# Tuning a minibinder against a DUF2185 protein

The target is a DUF2185 domain-containing protein from Sphingosinicellaceae, or possibly one domain of it. The binding site spans strands, short helical stretches and neighboring loops, and the binder is a helical minibinder of 74 residues. Every structure and outcome here is a computer prediction, untested by experiment.

Target sequence: MTVDVGDFCLVDQCILTDGVKVGFLYREPPEPGEPHGDSGWSIRGEAGDATDAEIDARAIAYVPLAAVLAVDDSWRHLVDSSPGSAFARSPRTWKFEAVDPDAE

Starting binder: SERERLREELREQLLAIAERPPDADAFIEGREVLAEYLRELSPEEIREVIEELSPDVNPAYAAAFLAILEARSQ

Folding the sequences together gives this model.
Amino acid sequence: MTVDVGDFCLVDQCILTDGVKVGFLYREPPEPGEPHGDSGWSIRGEAGDATDAEIDARAIAYVPLAAVLAVDDSWRHLVDSSPGSAFARSPRTWKFEAVDPDAE
Amino acid sequence: SERERLREELREQLLAIAERPPDADAFIEGREVLAEYLRELSPEEIREVIEELSPDVNPAYAAAFLAILEARSQ
């Protein structure tokens, strides 16, 4: 099913404001009845040199998917992936690889 | 003219929103502004306003406003 890019997602704000690239993203079932539309996507920035504490402190924004795609469209080919999908960018190849969202 | 005034008002409101850091409140306000002006202006007129302001704002805002406009004009 084609996702409406006007639907909202959770995203690390630094992707929108600081040039951080998408590094990890996963999709949960969209919540029905959300007044703004919910895509189910959660989109996290690449870690770079950030510590775990700095990553944990990253602010989360709730914005339309189109906003994220406008600043980093490298994940656009993944946007229609079904709920339950997760992808991580390989630091070696810089390409996204499917990952197990339930990995401990 | 009335239409020119509405276009200028829309532009000013969208620019004021786009000066803020991207967050949910900003995009929700943008959606509400777009819905308001769709009662007075055509989708094509609103698209033109968004495209005119696009070089002056974070691309996240311009792209989101266009996506919201398309969804609401369906």
């Amino acid at each position: 099913m084609t996702v409406d890019v006007g639907d909202f997602c959770l995203v690390d704000q630094c992707i929108l404001t600081d040039g951080v690239k998408v590094g990890f993203l996963y999709r949960e079932p969209p919540e029905p009845g959300e007044p703004h539309g919910d895509s189910g996507w959660s989109i996290r920035g690449e870690a770079g040199d950030a510590t775990d504490a700095e990553i944990d402190a990253r602010a989360i924004a709730y914005v339309p998917l189109a906003a994220v795609l406008a600043v980093d469209d490298s994940w656009r080919h993944l946007v229609d992936s079904s709920p339950g999908s997760a992808f991580a960018r390989s630091p070696r190849t810089w390409k996204f690889e499917a990952v197990d969202p339930d990995a401990e | 003219s009335e239409r020119e005034r509405l276009r200028e008002e829309l532009r000013e409101q969208l620019l004021a929103i786009a000066e803020r850091p991207p967050d949910a409140d900003a995009f929700i306000e943008g959606r509400e502004v777009l819905a308001e002006y769709l009662r007075e202006l055509s989708p094509e007129e609103i698209r033109e306003v968004i495209e005119e302001l696009s070089p002056d704002v974070n691309p996240a805002y311009a792209a989101a406003f266009l996506a919201i406009l398309e969804a609401r004009s369906q």

Each variant changes the binder, building on the best design so far, and is judged against that design.

## 1. Positions 24 and 71

Arginine goes in place of Ala24, a loop residue that packs on the target's Tyr62 and shares a backbone hydrogen bond with it. Glycine goes in place of Ala71, which grazes the target's Asp4. The prediction is about level with the starting design, which stays. Arg24 keeps both interactions, and Gly71 gives up only a marginal one.

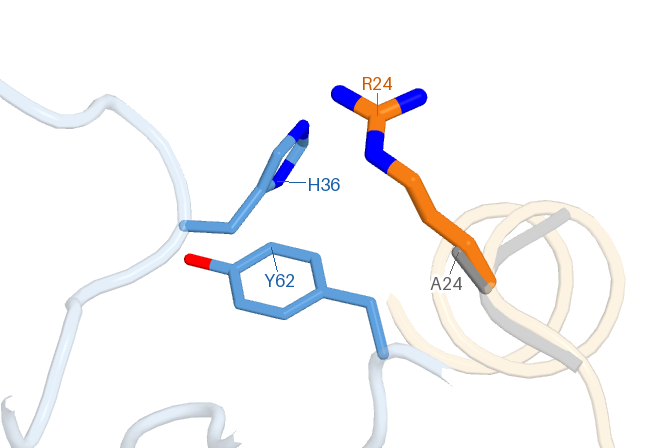
Arginine in place of Ala24 near the target's His36 and Tyr62, with the old side chain gray, the new one orange and target residues blue. Each close-up shows one of several predicted models, with close polar atoms joined by dashes; the text goes by what most predictions agree on, which may be fewer bonds.

## 2. Position 58

Next is tyrosine in place of Asn58, a loop residue that brushes the target's Leu16 and Val71. The change is roughly neutral for predicted affinity and is not kept. The ring finds no steady partner, though the binder's Ala64 gains contact with the target's Ala67.

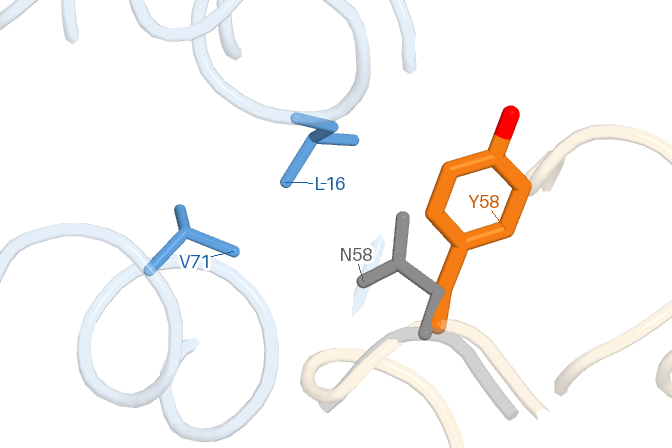
Tyrosine in place of Asn58, with the target's Leu16 and Val71.

## 3. Position 27

Proline goes in place of Phe27, which packs from helix 2 against the target's Phe8, Val63, Pro64 and Ala67. The modelled interaction weakens, and the binder cannot be placed with confidence. Proline removes a large hydrophobic surface and may also distort the helix.

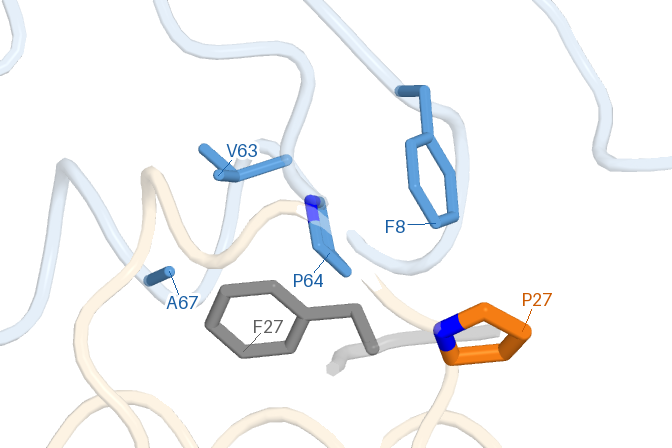
Proline in place of Phe27, laid onto the earlier design's pose, with the target's Phe8, Val63, Pro64 and Ala67.

## 4. Positions 23 and 63

This variant has methionine in place of Asp23, a loop residue skimming the target's Gln13 and Tyr62, and leucine in place of Ala63, which rests on the target's Ala66. The prediction is a step back, with no reliable pose. Leucine may crowd a close fit, but methionine could share the blame.

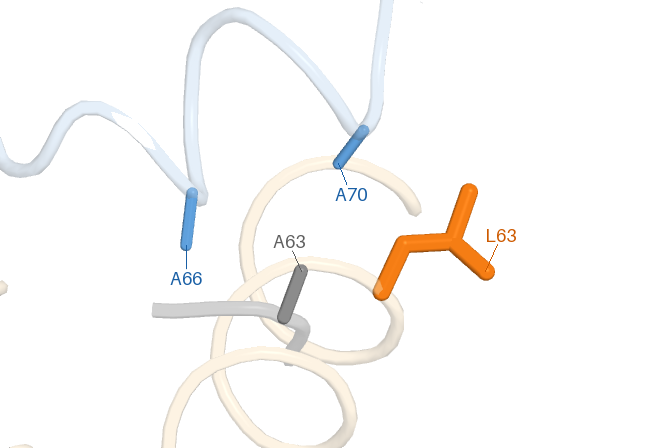
Leucine in place of Ala63, with the target's Ala66 and Ala70.

## 5. Positions 23 and 27

Phenylalanine goes in place of the lightly engaged Asp23, and leucine in place of Phe27 on the target's hydrophobic patch around Val63. The pair reduces predicted affinity, and the binder's placement is uncertain. Leucine may cover the patch less well than a ring, though its effect is not isolated.

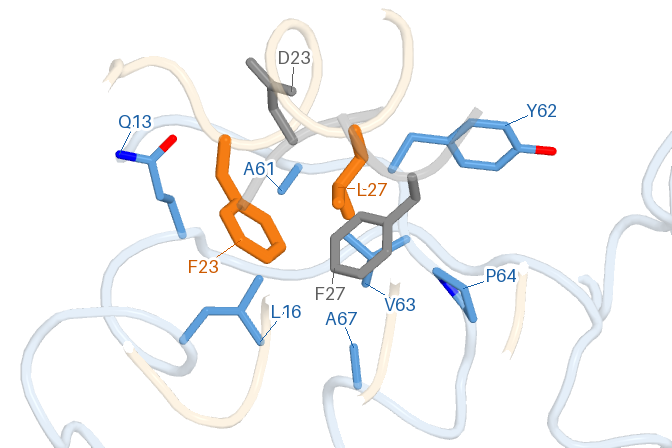
Leucine in place of Phe27 and phenylalanine in place of Asp23, with target residues including Gln13, Tyr62, Val63 and Pro64.

## 6. Positions 31 and 71

Glutamate goes in place of Arg31, which packs on the target's Phe8 and His36 and hydrogen-bonds to the His36 side chain and the Gly6 and His36 backbones. Arginine goes in place of Ala71, at the edge of the target's Asp4. The modelled interaction becomes much stronger, making this the best design so far.

Arg71 reaches from helix 4 to take over both backbone bonds, packs on the target's Asp4, Gly6 and His36, and forms a salt bridge with Asp7. Glu31 still packs on and hydrogen-bonds to His36. The binder's Ile28 and Ile68 also gain packing on the target's Tyr62 and Phe8, respectively. Position 71 may be a better perch for a positive charge beside this acidic loop, but the gain belongs to the pair.

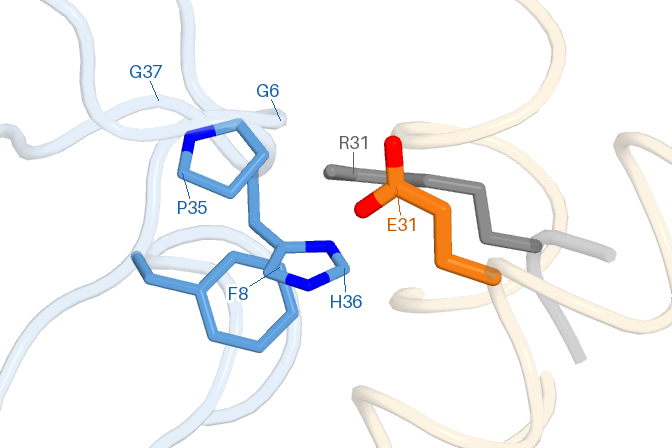
Glutamate in place of Arg31, with the target's Gly6, Phe8, Pro35, His36 and Gly37.

## 7. Position 23

Glutamate goes in place of Asp23, whose backbone now hydrogen-bonds to that of the target's Tyr62. The prediction improves, and the change is kept. Glu23 loses that bond and only grazes the target's Gln13, while Arg71 adds packing on the target's Asp7 and Asn58 loses a bond to the target's Leu16. These shifts do not clearly explain the gain.

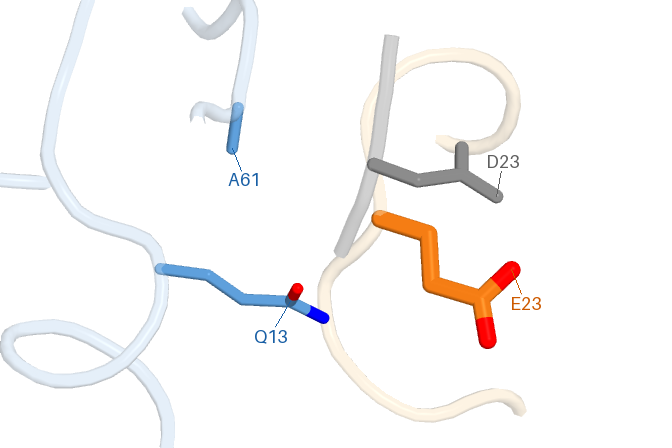
Glutamate in place of Asp23, with the target's Gln13 and Ala61.

## 8. Position 72

Here glutamate goes in place of Arg72, which just reaches the target's Pro35. Predicted affinity falls. Glu72 has no steady contact, and neighboring Arg71 loses packing on the target's Asp7 and His36. Reversing a charge near an acidic surface may unsettle that arginine.

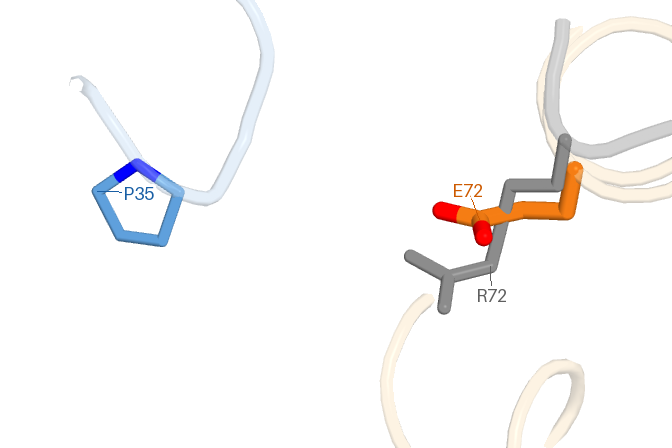
Glutamate in place of Arg72, with the target's Pro35.

## 9. Positions 27 and 63

Valine goes in place of Phe27 on the hydrophobic patch, and glutamine in place of Ala63, opposite the target's Ala66. The computed interaction weakens sharply. Val27 reaches the target's Phe8 and Val63 but misses Pro64 and Ala67, and Gln63 sits on the target's Ala70 instead. Lost coverage and added bulk could both contribute.

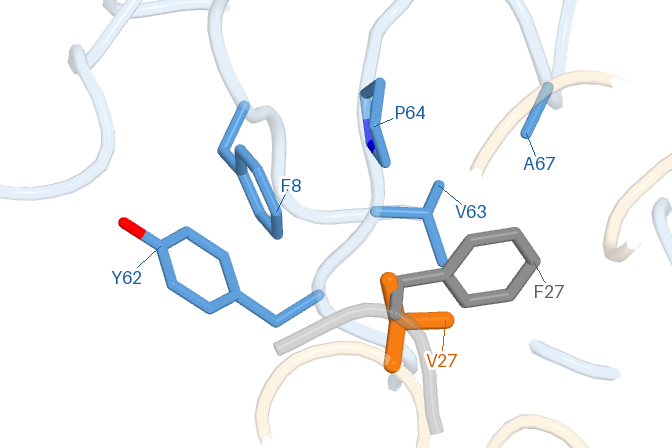
Valine in place of Phe27, with the target's Phe8, Tyr62, Val63, Pro64 and Ala67.

## 10. Positions 23 and 64

Serine goes in place of Glu23, at the fringe of the target's Gln13, and proline in place of Ala64, which packs on the target's Pro64. The prediction falls far behind the best design so far. Ser23 makes only glancing contacts. The new proline touches more of the target, adding Ala66 and Ala67, yet the binder's Phe27, Ile28 and Glu31 each lose packing. It may strain helix 4 or nudge the binder out of position.

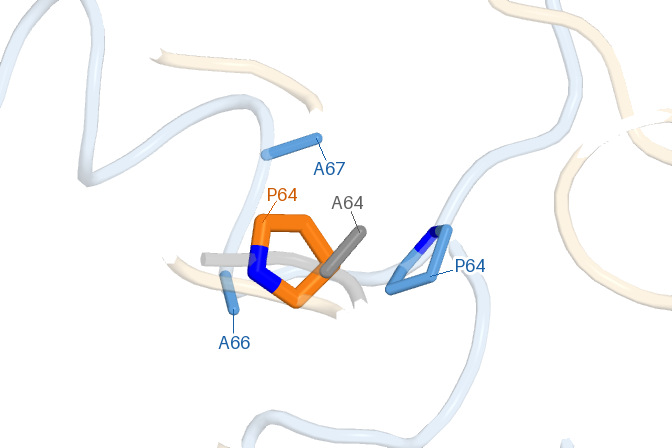
Proline in place of Ala64, with the target's Pro64, Ala66 and Ala67.

## 11. Positions 27 and 71

Tyrosine goes in place of Phe27 on the hydrophobic patch, and leucine in place of Arg71, with its backbone bonds and salt bridge to the target. Predicted affinity drops steeply. Tyr27 preserves the ring's contacts, while Leu71 packs on the target's Asp4, Gly6 and Asp7 without any polar bonds. That points toward leucine, although tyrosine's hydroxyl could also carry a cost.

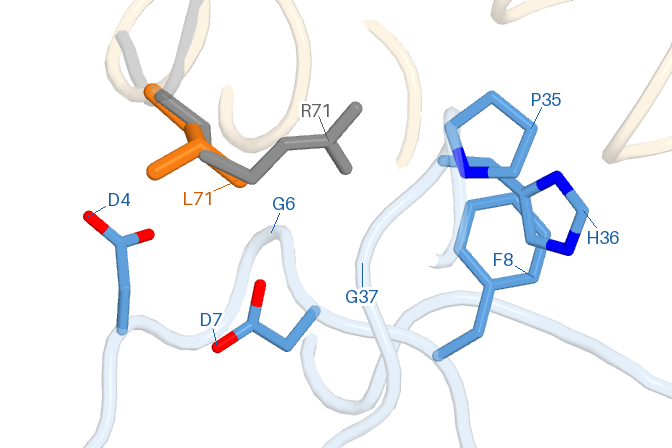
Leucine in place of Arg71, with target residues including Asp4, Gly6, Asp7 and His36.

## 12. Position 22

Asparagine goes in place of Pro22, a loop residue that packs on the target's Leu16 and hydrogen-bonds through its backbone to Gln13. The modelled interaction is weaker. Asn22 only packs on the target's Gln13. Proline probably offers both a nonpolar surface and a stiffer loop.

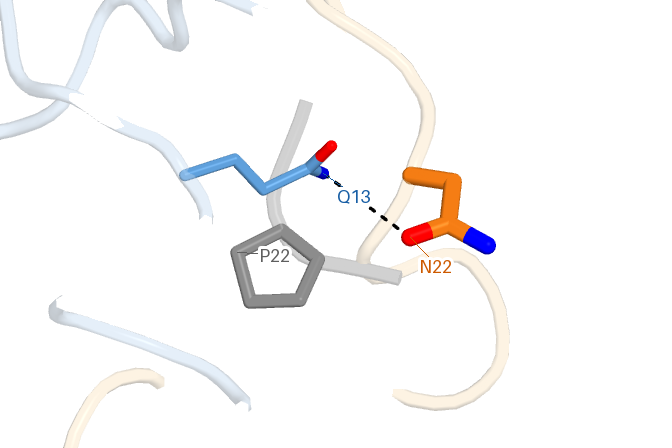
Asparagine in place of Pro22 beside the target's Gln13, with the old binder laid onto the new pose.

## 13. Positions 29 and 64

Glutamine goes in place of Glu29, which has no steady target contact, and glycine in place of Ala64, against the target's Pro64. This is a predicted improvement, and both changes carry forward. Gln29 stays out of contact, Gly64 brushes the target's Pro64 and Ala67, and Arg71 loses its salt bridge, so the contacts offer no explanation. A closer fit or less negative charge facing an acidic target might help.

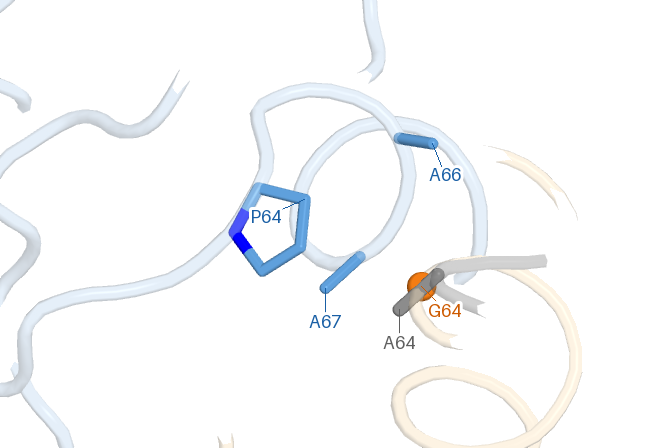
Glycine in place of Ala64, with the target's Pro64, Ala66 and Ala67.

## 14. Position 71

Valine goes in place of Arg71, which packs on the target's Asp4, Gly6 and His36 and still bonds to the backbones of the latter two. The change greatly reduces predicted affinity. Val71 touches only Gly6. This single change isolates the arginine's value, which likely lies in its reach and hydrogen-bond donors, since the salt bridge was already gone.

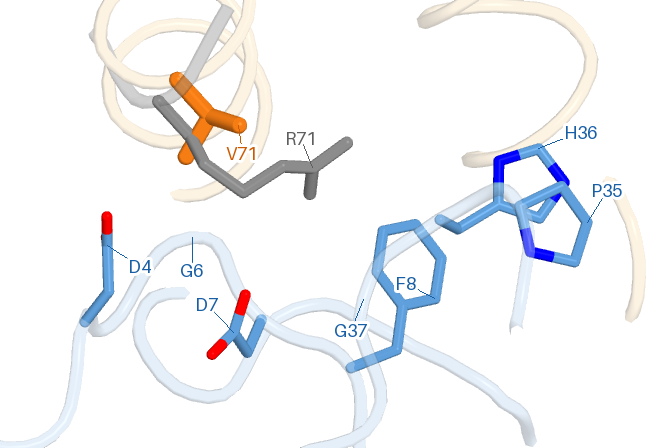
Valine in place of Arg71, with target residues including Asp4, Gly6, Asp7 and His36.

## 15. Positions 58 and 67

Tryptophan goes in place of Asn58, now hydrogen-bonded to the backbone of the target's Leu16, and tyrosine in place of Ala67, which packs on the target's Val5. The computed interaction is much weaker. Trp58 trades its bond for packing on the target's Thr17, and Tyr67 touches the target's Val5 and Ala66. A ring at 58 was tolerated earlier, so crowding at 67 is plausible but unproven.

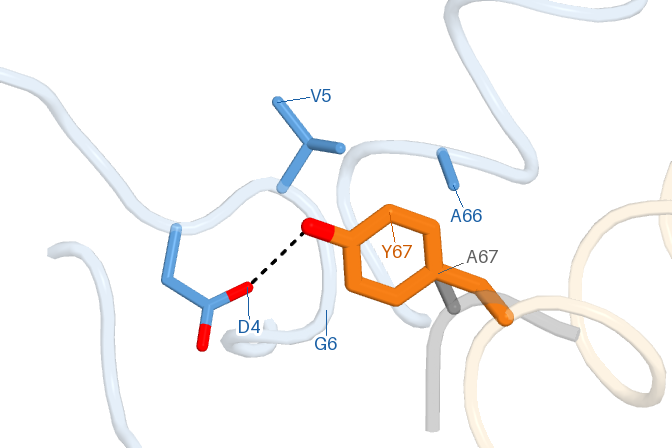
Tyrosine in place of Ala67, with the target's Asp4, Val5, Gly6 and Ala66.

## 16. Positions 63 and 64

Tyrosine goes in place of Ala63, resting on the target's Ala66, and isoleucine in place of Gly64, close to the target's Pro64 and Ala67. The prediction is a large setback, with no dependable pose. This face of helix 4 probably lacks room for so much bulk.

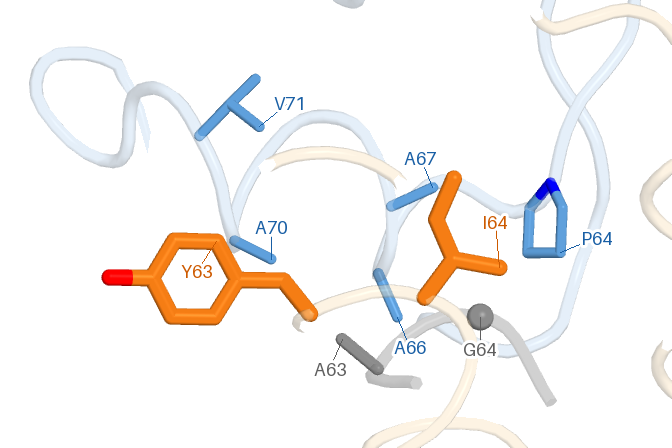
Isoleucine in place of Gly64 and tyrosine in place of Ala63, with target residues including Pro64, Ala66 and Ala67.

## 17. Positions 23 and 71

Tyrosine goes in place of Glu23, which skims the target's Gln13 and Ala61, and glutamate in place of Arg71, bonded to the target's Gly6 and His36 backbones. Predicted affinity falls a long way. Tyr23 packs on the target's Gln13, while Glu71 loses those bonds and sits near the like-charged Asp4 and Asp7. Repulsion probably compounds the loss, though tyrosine's share is unknown.

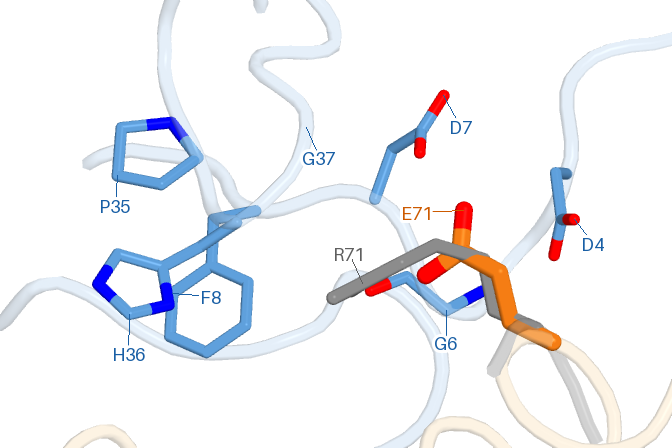
Glutamate in place of Arg71, with target residues including Asp4, Gly6, Asp7 and His36.

## What this target wants

The best design overall is variant 13, carrying Glu23, Gln29, Glu31, Gly64 and Arg71. It is predicted to bind far better than the start, with a confidently modelled interface.

Final binder: SERERLREELREQLLAIAERPPEADAFIQGEEVLAEYLRELSPEEIREVIEELSPDVNPAYAAGFLAILERRSQ

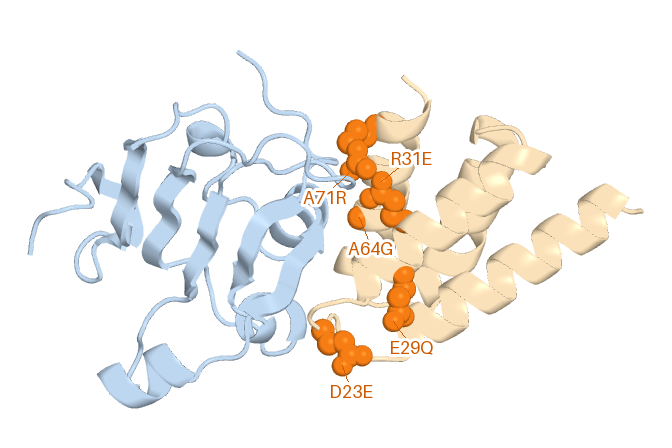
The final complex, with the target pale blue, the binder pale orange and side chains that differ from the start as orange spheres.

The predictions favor phenylalanine at binder position 27, covering the target's Phe8, Val63, Pro64 and Ala67, with Ile28 and Ile68 packing nearby. They favor arginine at 71, bonding to the target's Gly6 and His36 backbones, with Glu31 also engaging His36. In the binder's loops, they favor Pro22 against the target's Leu16 and Thr17, and glutamate over aspartate at 23.

Along helix 4, the predictions lean toward alanine or glycine at 63, 64 and 67, although larger residues there were only tried alongside other changes. They argue against proline at 27 or 64, smaller side chains at 27, nonpolar replacements for Arg71, and negative charge at 71 or 72, near the target's acidic loop.